Design review of a minibinder against ThiE

The target is thiamine monophosphate synthase ThiE, an enzyme of vitamin B1 biosynthesis. Its site combines a helical surface with a neighboring pocket formed by strands and loops. The binder has 63 residues and meets the site with its second and third helices and an acidic C-terminal tail. All structures and binding outcomes here are computed predictions, and experiments might show something different.

Target sequence: MFYMITPFVKPSDTVIQSIVDVEALVDGVILRLDAYDDALDVFIIQLKRHIDPSKIIVHDAPYLMMKHGLTRIHFKERASDAIAFKQQHPEFRVGMSVHSKESVHRIDGVLDYCIFGHVFPTPSKPGLTPQSAPVIDTVLSYDIPIVAIGGIDEHTIHQLDTRFSGFSGIRLFQHKAHLEYVQKEWLLRNSMS

Starting binder sequence: LFEKLAKKYSEEDARIQLPFFLIFAKANGIDTDAMSDDDLLEIFLEYKRDRQNPNSDDDDFDE

Co-folded model of the target and the binder:
């Protein structure tokens, strides 16, 4: 499972092109942009002209998902309505960001997946300690698919636990050749483990 | 509440948004039957602002 997260920038044709460049390499794109609903509406309409709509994941905006006929949503960890949303709409794919074993425990057997981080040191969270090996081992004991995030690159991919269902990121997914290399190293490790 | 949302946005947008607001309200223990439409509209607008905040402190991006 490979999930692109958009950089937190204004919607533009440059963002659309960055998604198109890696569409074949990803299972979904989480749309987290520096925009309000009206600008997101325009962007989603344009994006649907260029990529498979089933790869579009709205971020924390259930009504945008429904308005555009999309079927995938990713909630923030603090979103109190994610579980209730999935229970009322079992036909949709619902993910959530998680940063603790308690959050994974709460959603296990309810949501479709989660993105767990940060697993390595990252420029996005300078000076913050990554998730500890004991915590990672505990969260990977749950049945829910767990996608890793945070500090994943061509060096750290060799240390990523093969029990993760895949990985996600922002900057890694902006460079097709670099992403392809990291994915090949990951898939090779999983085929040999 | 529908009529206030339809007046502020559109009838189509109000019809789409209201069910998701009610899911949020129930999940947060907000008794929508016990509140005035003006109070509910205020809660709805806060809910919308939180969901639309591009600079939310609840950042799930760890790259």
């Amino acid at each position: 499972m490979f999930y692109m997260i958009t950089p937190f920038v204004k919607p533009s044709d440059t963002v659309i092109q960055s998604i198109v460049d890696v569409e074949a390499l990803v299972d979904g794109v989480i749309l987290r942009l520096d925009a309000y609903d009206d600008a997101l509406d325009v962007f989603i309409i344009q994006l649907k002209r260029h990529i498979d709509p089933s790869k579009i994941i709205v971020h924390d905006a259930p009504y945008l998902m429904m308005k555009h006929g999309l079927t995938r949503i990713h909630f923030k960890e603090r979103a109190s309505d994610a579980i209730a949303f999935k229970q009322q709409h079992p036909e949709f794919r619902v993910g959530m960001s998680v940063h603790s074993k308690e959050s994974v425990h709460r959603i296990d057997g309810v949501l479709d997946y989660c993105i767990f981080g940060h697993v390595f040191p990252t420029p996005s969270k300078p000076g913050l300690t990554p998730q500890s090996a004991p915590v990672i081992d505990t969260v990977l004991s749950y049945d829910i698919p767990i996608v890793a995030i945070g500090g994943i690159d061509e060096h750290t991919i060799h240390q990523l636990d093969t029990r993760f269902s895949g990985f996600s990121g922002i900057r890694l997914f902006q460079h097709k050749a670099h992403l392809e290399y990291v994915q090949k190293e990951w898939l090779l490790r999983n085929s040999m483990s | 509440l529908f009529e206030k949302l339809a007046k502020k946005y559109s009838e189509e947008d109000a019809r789409i948004q209201l069910p998701f607001f009610l899911i949020f309200a129930k999940a947060n223990g907000i008794d929508t039957d016990a509140m005035s439409d003006d109070d509910l509209l205020e809660i709805f607008l806060e809910y919308k602002r939180d969901r639309q905040n591009p600079n939310s402190d609840d950042d799930d991006f760890d790259e």

Each round applies a set of swaps to the template, meaning the best binder so far. Swaps always refer to binder residues.

Round 1 tries Asn55Tyr + Asp58Gly, and predicted binding is essentially unchanged. The tyrosine rests against target Phe8, which the asparagine only grazes. Glycine gives up the aspartate's salt bridge to target Arg78 and its contact with Lys76, although binder Asp57 now meets that lysine. Gains and losses may cancel, and the starting design remains the template.

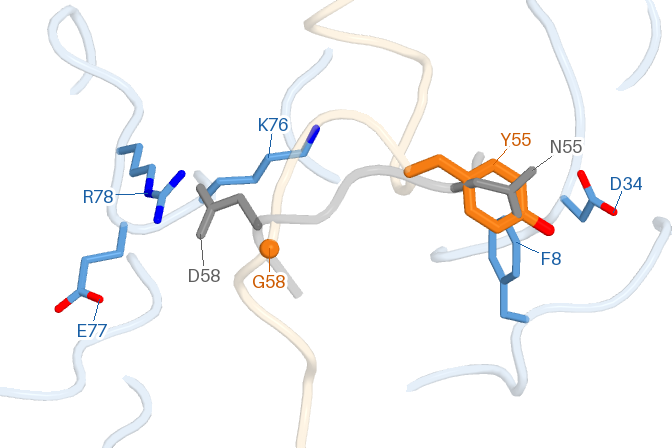
Asp58Gly and Asn55Tyr near target Phe8, Lys76 and Arg78, with old side chains in gray, new ones in orange and target residues in blue. The close-ups each come from a single predicted structure, whose polar contacts are dashed; the description keeps to bonds found in a majority of the models.

In round 2, Gln17Leu + Glu63Asp comes out about level in the prediction. Leucine lies against target Tyr63, as glutamine does. At the binder's C terminus, the shorter aspartate keeps the hydrogen bonds to the backbone of target Ile170 and Arg171, adds a salt bridge to Arg171, and trades backbone bonding with Ser124 for Gly151. This brings no net benefit alongside the leucine, and neither swap is kept.

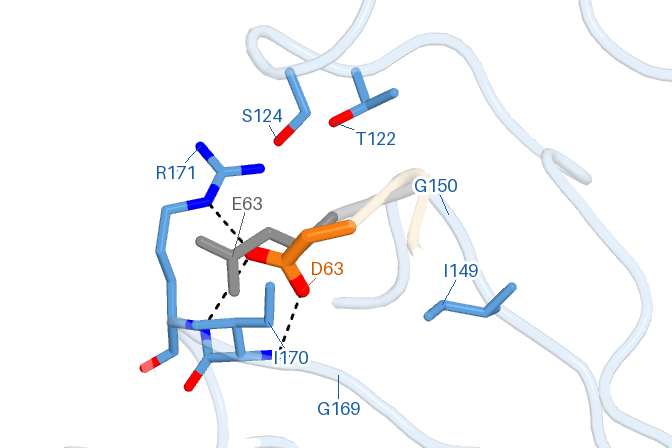
Glu63Asp among target Thr122, Ser124, Ile170 and Arg171.

Round 3, Phe20Arg + Lys48Ala + Glu63Arg, is predicted to diminish binding. In the template, binder Phe20 covers a largely nonpolar patch of target Pro62, Tyr63, Met66 and Phe85, and binder Lys48 pairs with target Asp37. The variant cannot be placed reliably, so its contacts are unknown. Plausible costs are a charge on that patch, the removal of the lysine, and a cation where target backbone NH groups suit an acid.

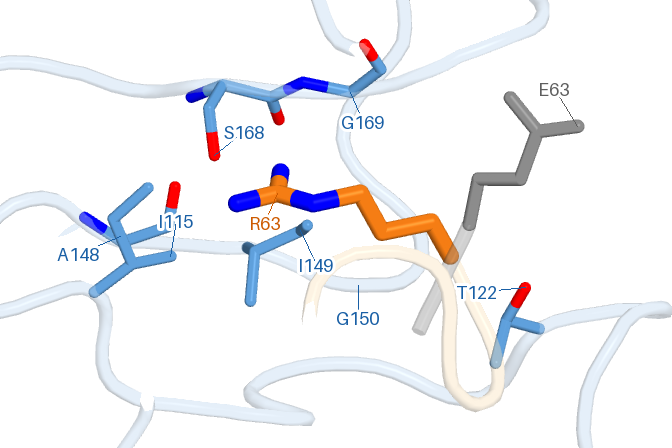
Glu63Arg laid onto the template's pose, near target Thr122, Ile149 and Gly169.

With Phe20Glu + Arg51Leu + Pro54Val in round 4, predicted binding is reduced. Leucine cannot reproduce the salt bridges from binder Arg51 to target Asp60 and Asp81, glutamate brings a charge to the nonpolar patch, and valine replaces a rigid proline beside target Phe8. No dependable pose emerges to separate these effects. Both charges at binder position 20 now appear in losing variants, which suggests a preference for a nonpolar residue.

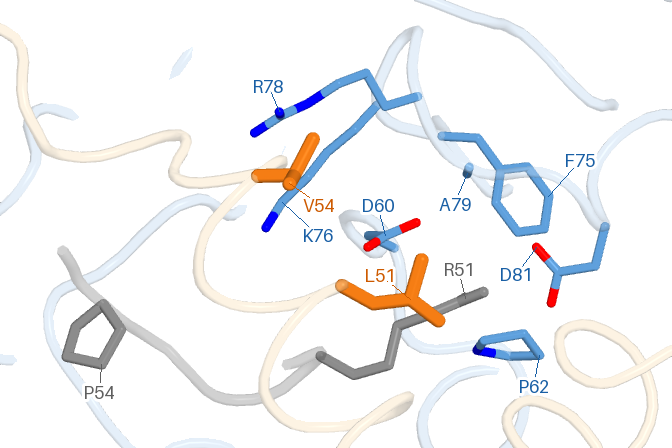
Arg51Leu and Pro54Val laid onto the template's pose, with target Asp60, Pro62 and Asp81.

Round 5 makes Asp13Asn + Phe20Arg + Glu63Leu, which comes out behind in the prediction. Asparagine lacks the charge that pairs binder Asp13 with target Lys67, and a leucine side chain cannot accept hydrogen bonds from the backbone of target Ile170 and Arg171. The pose is uncertain, and either loss, or the arginine facing the nonpolar patch, could be responsible.

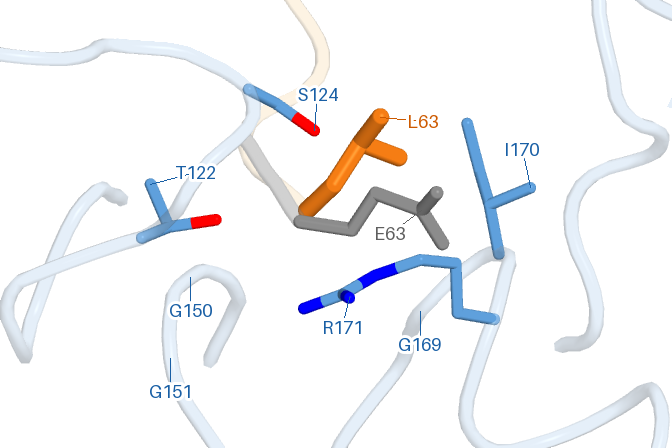
Glu63Leu beside target Thr122, Ile170 and Arg171.

For Ala27Asn + Asp58Trp in round 6, predicted binding is reduced. The template's small Ala27 sits against target Asp81, and its Asp58 pairs with target Arg78. Since round 1 loses that salt bridge at no net cost, added bulk at one position or both seems the likelier cause, though the variant's placement is too doubtful to confirm it.

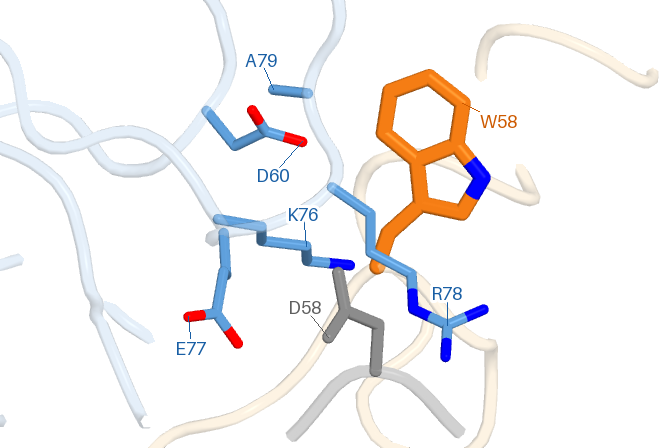
Asp58Trp near target Lys76, Glu77 and Arg78.

In round 7, Ala27Arg + Asp62Thr + Glu63Asp falls behind the template in the prediction, and its geometry is unresolved. Glu63Asp is tolerated in round 2, so suspicion falls on the other swaps. Arginine might pair with target Asp81, but it may not fit the alanine's space. Threonine removes a negative charge lying loosely near target Lys125.

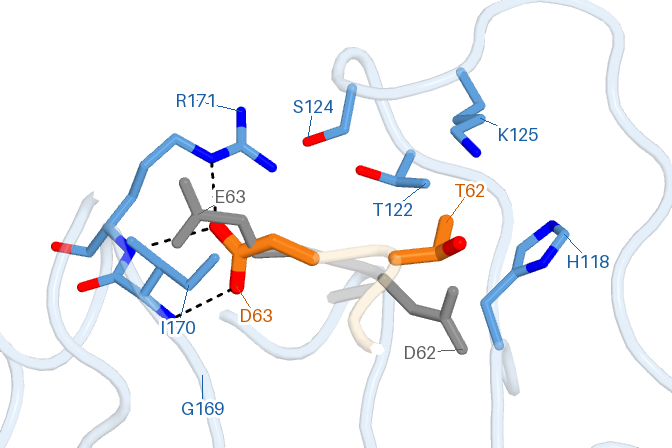
Glu63Asp and Asp62Thr with target His118, Lys125, Ile170 and Arg171.

Round 8 brings Pro54Phe + Asp58Gln + Asp62His and leaves predicted binding about the same. Phenylalanine retains the proline's contact with target Phe8. Glutamine drops the salt bridge to target Arg78, while histidine settles against target His99, His118 and Lys125, and binder Asp60 gains hydrogen bonds to target Glu77 and His99. The Arg78 bridge again looks replaceable, but the template stays as it is.

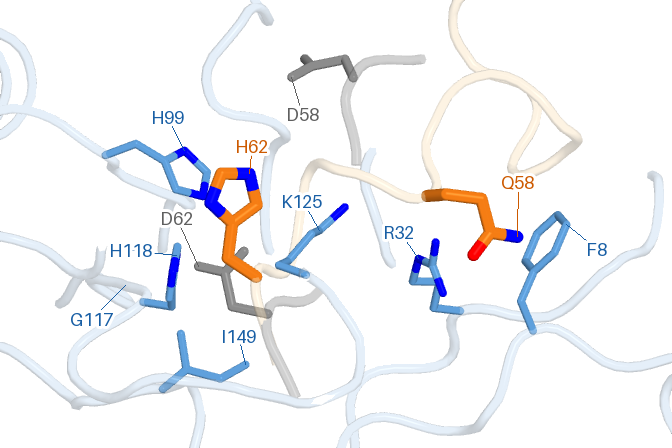
Asp62His and Asp58Gln near target Arg32, His99, His118 and Lys125.

Round 9 makes Arg49Glu + Asp50Glu + Glu63Asp, which comes out far ahead in the prediction. Binder Arg49 has no stable partner on the target, whereas the new glutamate lies against target Tyr36 and hydrogen bonds to it. Binder Glu50, like the aspartate before it, only brushes target Lys76. Binder Asp63 again forms a salt bridge with target Arg171 and a backbone hydrogen bond with Gly151.

Elsewhere, binder Arg51 adds a hydrogen bond to the backbone of target Asp60, while binder Lys48 loses its bridge to target Asp37. Because Glu63Asp gives no net gain in round 2, the advance may come from the new Tyr36 contact or from helix and tail seating better together. All three swaps enter the template.

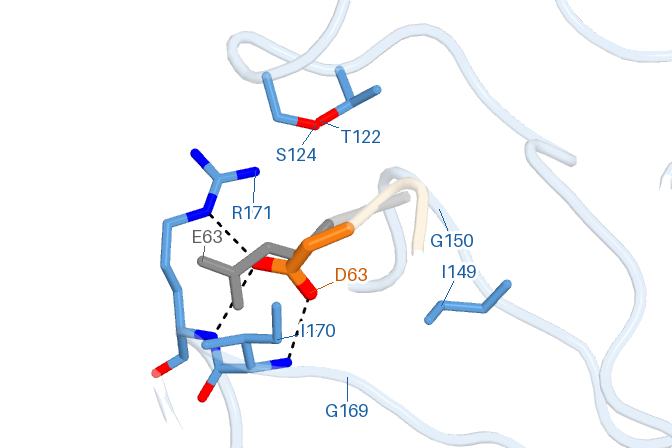
Glu63Asp with target Thr122, Gly169, Ile170 and Arg171.

With Phe20Val + Asp57Ser in round 10, predicted binding is improved. The phenylalanine at this stage touches target Pro62, Met66 and Phe85, while the smaller, still nonpolar valine touches Pro62 and Tyr63. Serine replaces an aspartate with no lasting contact and comes lightly against target Arg32, His59 and Lys76. Its neighbor, binder Ser56, now bonds to that lysine through its backbone. An easier fit for the helix or less crowded charge in the tail could explain the gain, and both swaps are carried forward.

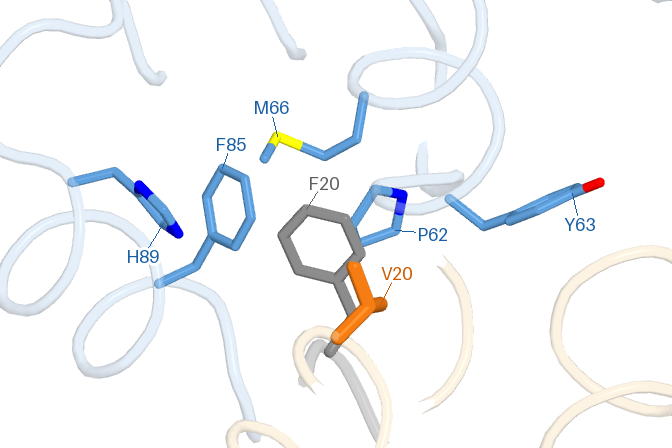
Phe20Val beside target Pro62, Tyr63, Met66 and Phe85.

Round 11, Asp13Asn + Glu50Pro + Phe61Gln, is predicted to diminish binding sharply. In the updated template, binder Asp13 hydrogen bonds to target Tyr63, and binder Glu50 has a salt bridge to target Lys76. Binder Phe61 occupies a pocket lined by target Ile5, Ile30, Arg32, His59, His74 and Ile149. The variant has no trustworthy pose, but glutamine is probably a poor substitute for a ring among isoleucines, and proline both removes a charge and risks distorting the third helix.

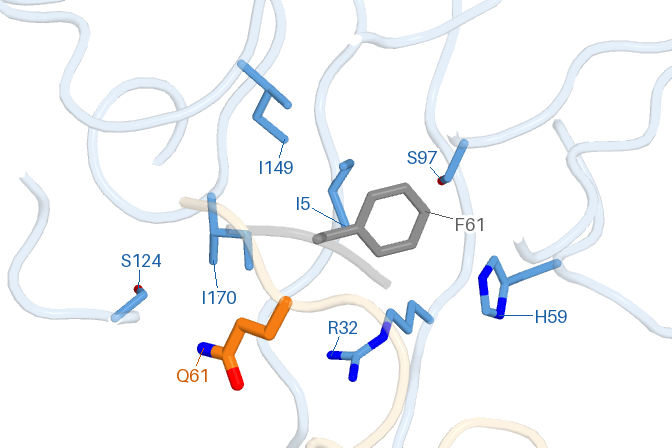
Phe61Gln among target Ile5, Arg32, His59 and Ile149.

In round 12, Arg51Asn + Asp62Ser + Asp63Met comes out far behind in the prediction. Each swap removes a charge that is paired in the template: binder Arg51 with target Asp60 and Asp81, binder Asp62 with target Lys125, and binder Asp63 with target Arg171. The new contacts cannot be read with confidence. Lost charge complementarity is the likely cause, though no single position can be blamed.

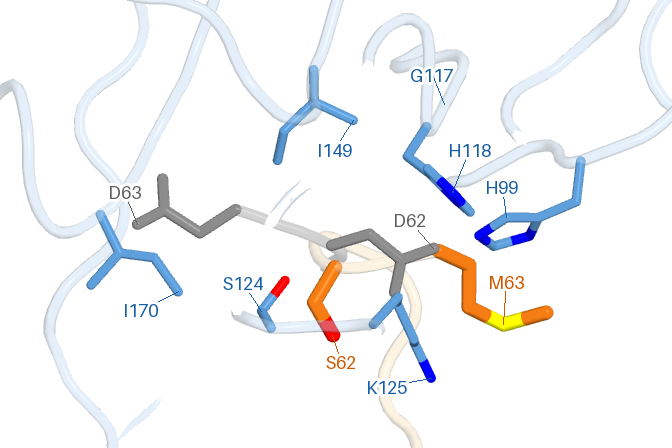
Asp63Met and Asp62Ser laid onto the template's pose, near target His118, Lys125 and Ile170.

For Ile23His + Phe61His in round 13, predicted binding is greatly reduced. The template's Ile23 nestles against target Ala84, Phe85 and Gln88, so both swaps put a more polar ring in place of a well-packed hydrophobic side chain. The variant finds no convincing placement. Together with round 11, this suggests that the pocket around binder position 61 needs hydrophobic bulk and that an aromatic ring alone may not suffice.

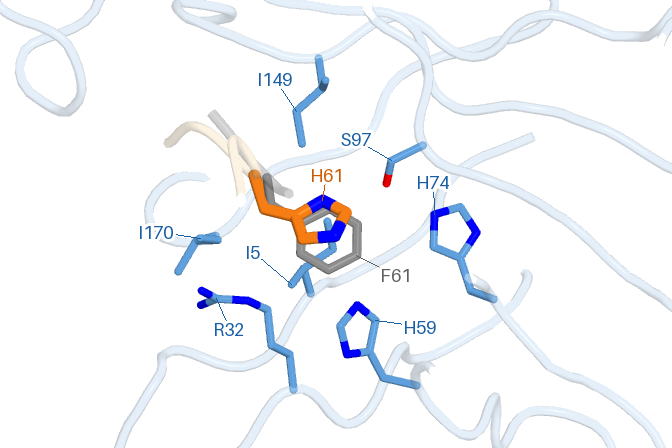
Phe61His among target Ile5, His59, His74 and Ile149.

Round 14 tries Asn53Asp + Asp63Glu, which comes out behind in the prediction. Binder Asn53 lies against target Tyr36 and hydrogen bonds to it, while the aspartate hardly reaches it. The terminal glutamate keeps the bonds to the backbone of target Ile170 and Arg171 but loses the Arg171 salt bridge. The shorter acid appears to fit better, in line with the contacts in rounds 2 and 9, although the loss at Tyr36 could also explain the drop.

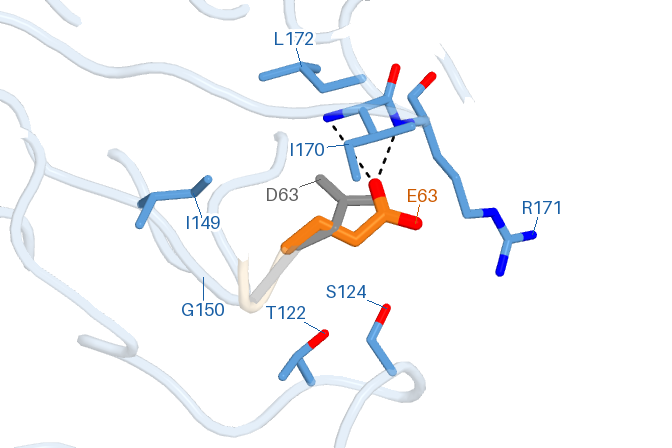
Asp63Glu beside target Thr122, Ile170 and Arg171.

In round 15, Gln17Leu + Asn28Ser + Asn55Asp is predicted to diminish binding. Leucine still meets target Tyr63, serine keeps the hydrogen bond to target Ser80, and aspartate only skims target Phe8 and Arg32, so the direct contacts explain little. The cost may be indirect: binder Glu49 loses its hydrogen bond to target Tyr36, and binder Asp13 leaves target Tyr63 for Lys67. The template is retained.

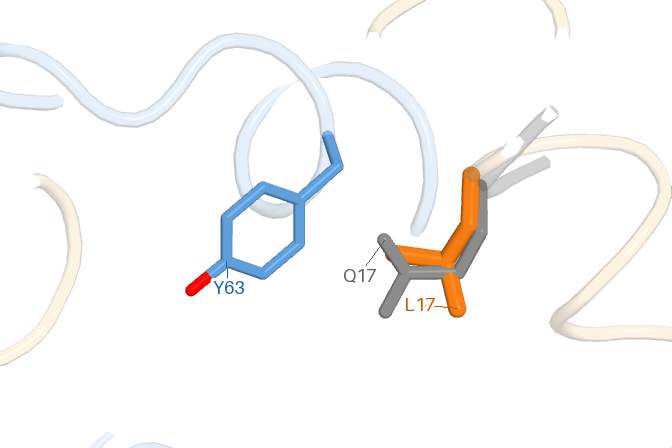
Gln17Leu next to target Tyr63.

The best design overall is the template from round 10, which carries Phe20Val + Arg49Glu + Asp50Glu + Asp57Ser + Glu63Asp. It comes out far ahead of the starting binder in the prediction, and its interface is modelled with confidence.

Final binder sequence: LFEKLAKKYSEEDARIQLPVFLIFAKANGIDTDAMSDDDLLEIFLEYKEERQNPNSSDDDFDD

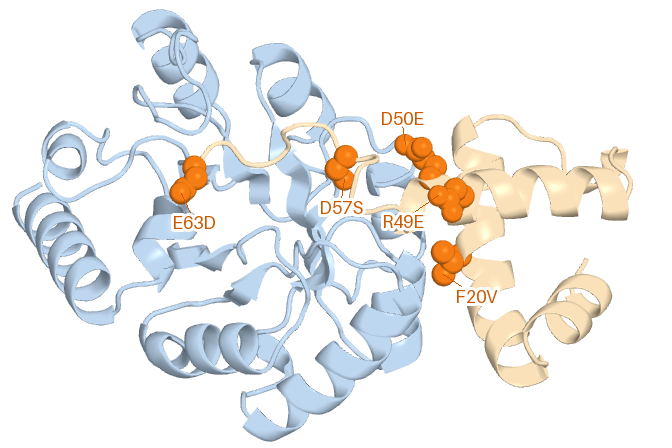
The whole final complex, with the target in pale blue, the binder in pale orange and the side chains that differ from the start as orange spheres.

The predictions favor a tail that combines a hydrophobic anchor with an acidic end. Binder Phe61 fills the pocket around target Ile5, Ile30 and Ile149, binder Asp62 pairs with target Lys125, and a short acid at binder position 63 engages both the backbone and the side chain of target Arg171. In and just beyond the third helix, they favor binder Arg51 against target Asp60 and Asp81, binder Glu50 near target Lys76, and hydrogen-bonding side chains at binder positions 49 and 53 for target Tyr36. On the binder's second helix, they favor nonpolar residues at 20 and 23, with valine sufficient at 20, and a small residue at 27. The salt bridge from binder position 58 appears optional.

Because every round changes several residues, these preferences are inferences from combinations. On that evidence, the binder changes to avoid are a charge at 20, polar replacements at 23 or 61, larger side chains at 27, proline at 50, loss of the arginine at 51, and a neutral or positive side chain at 63.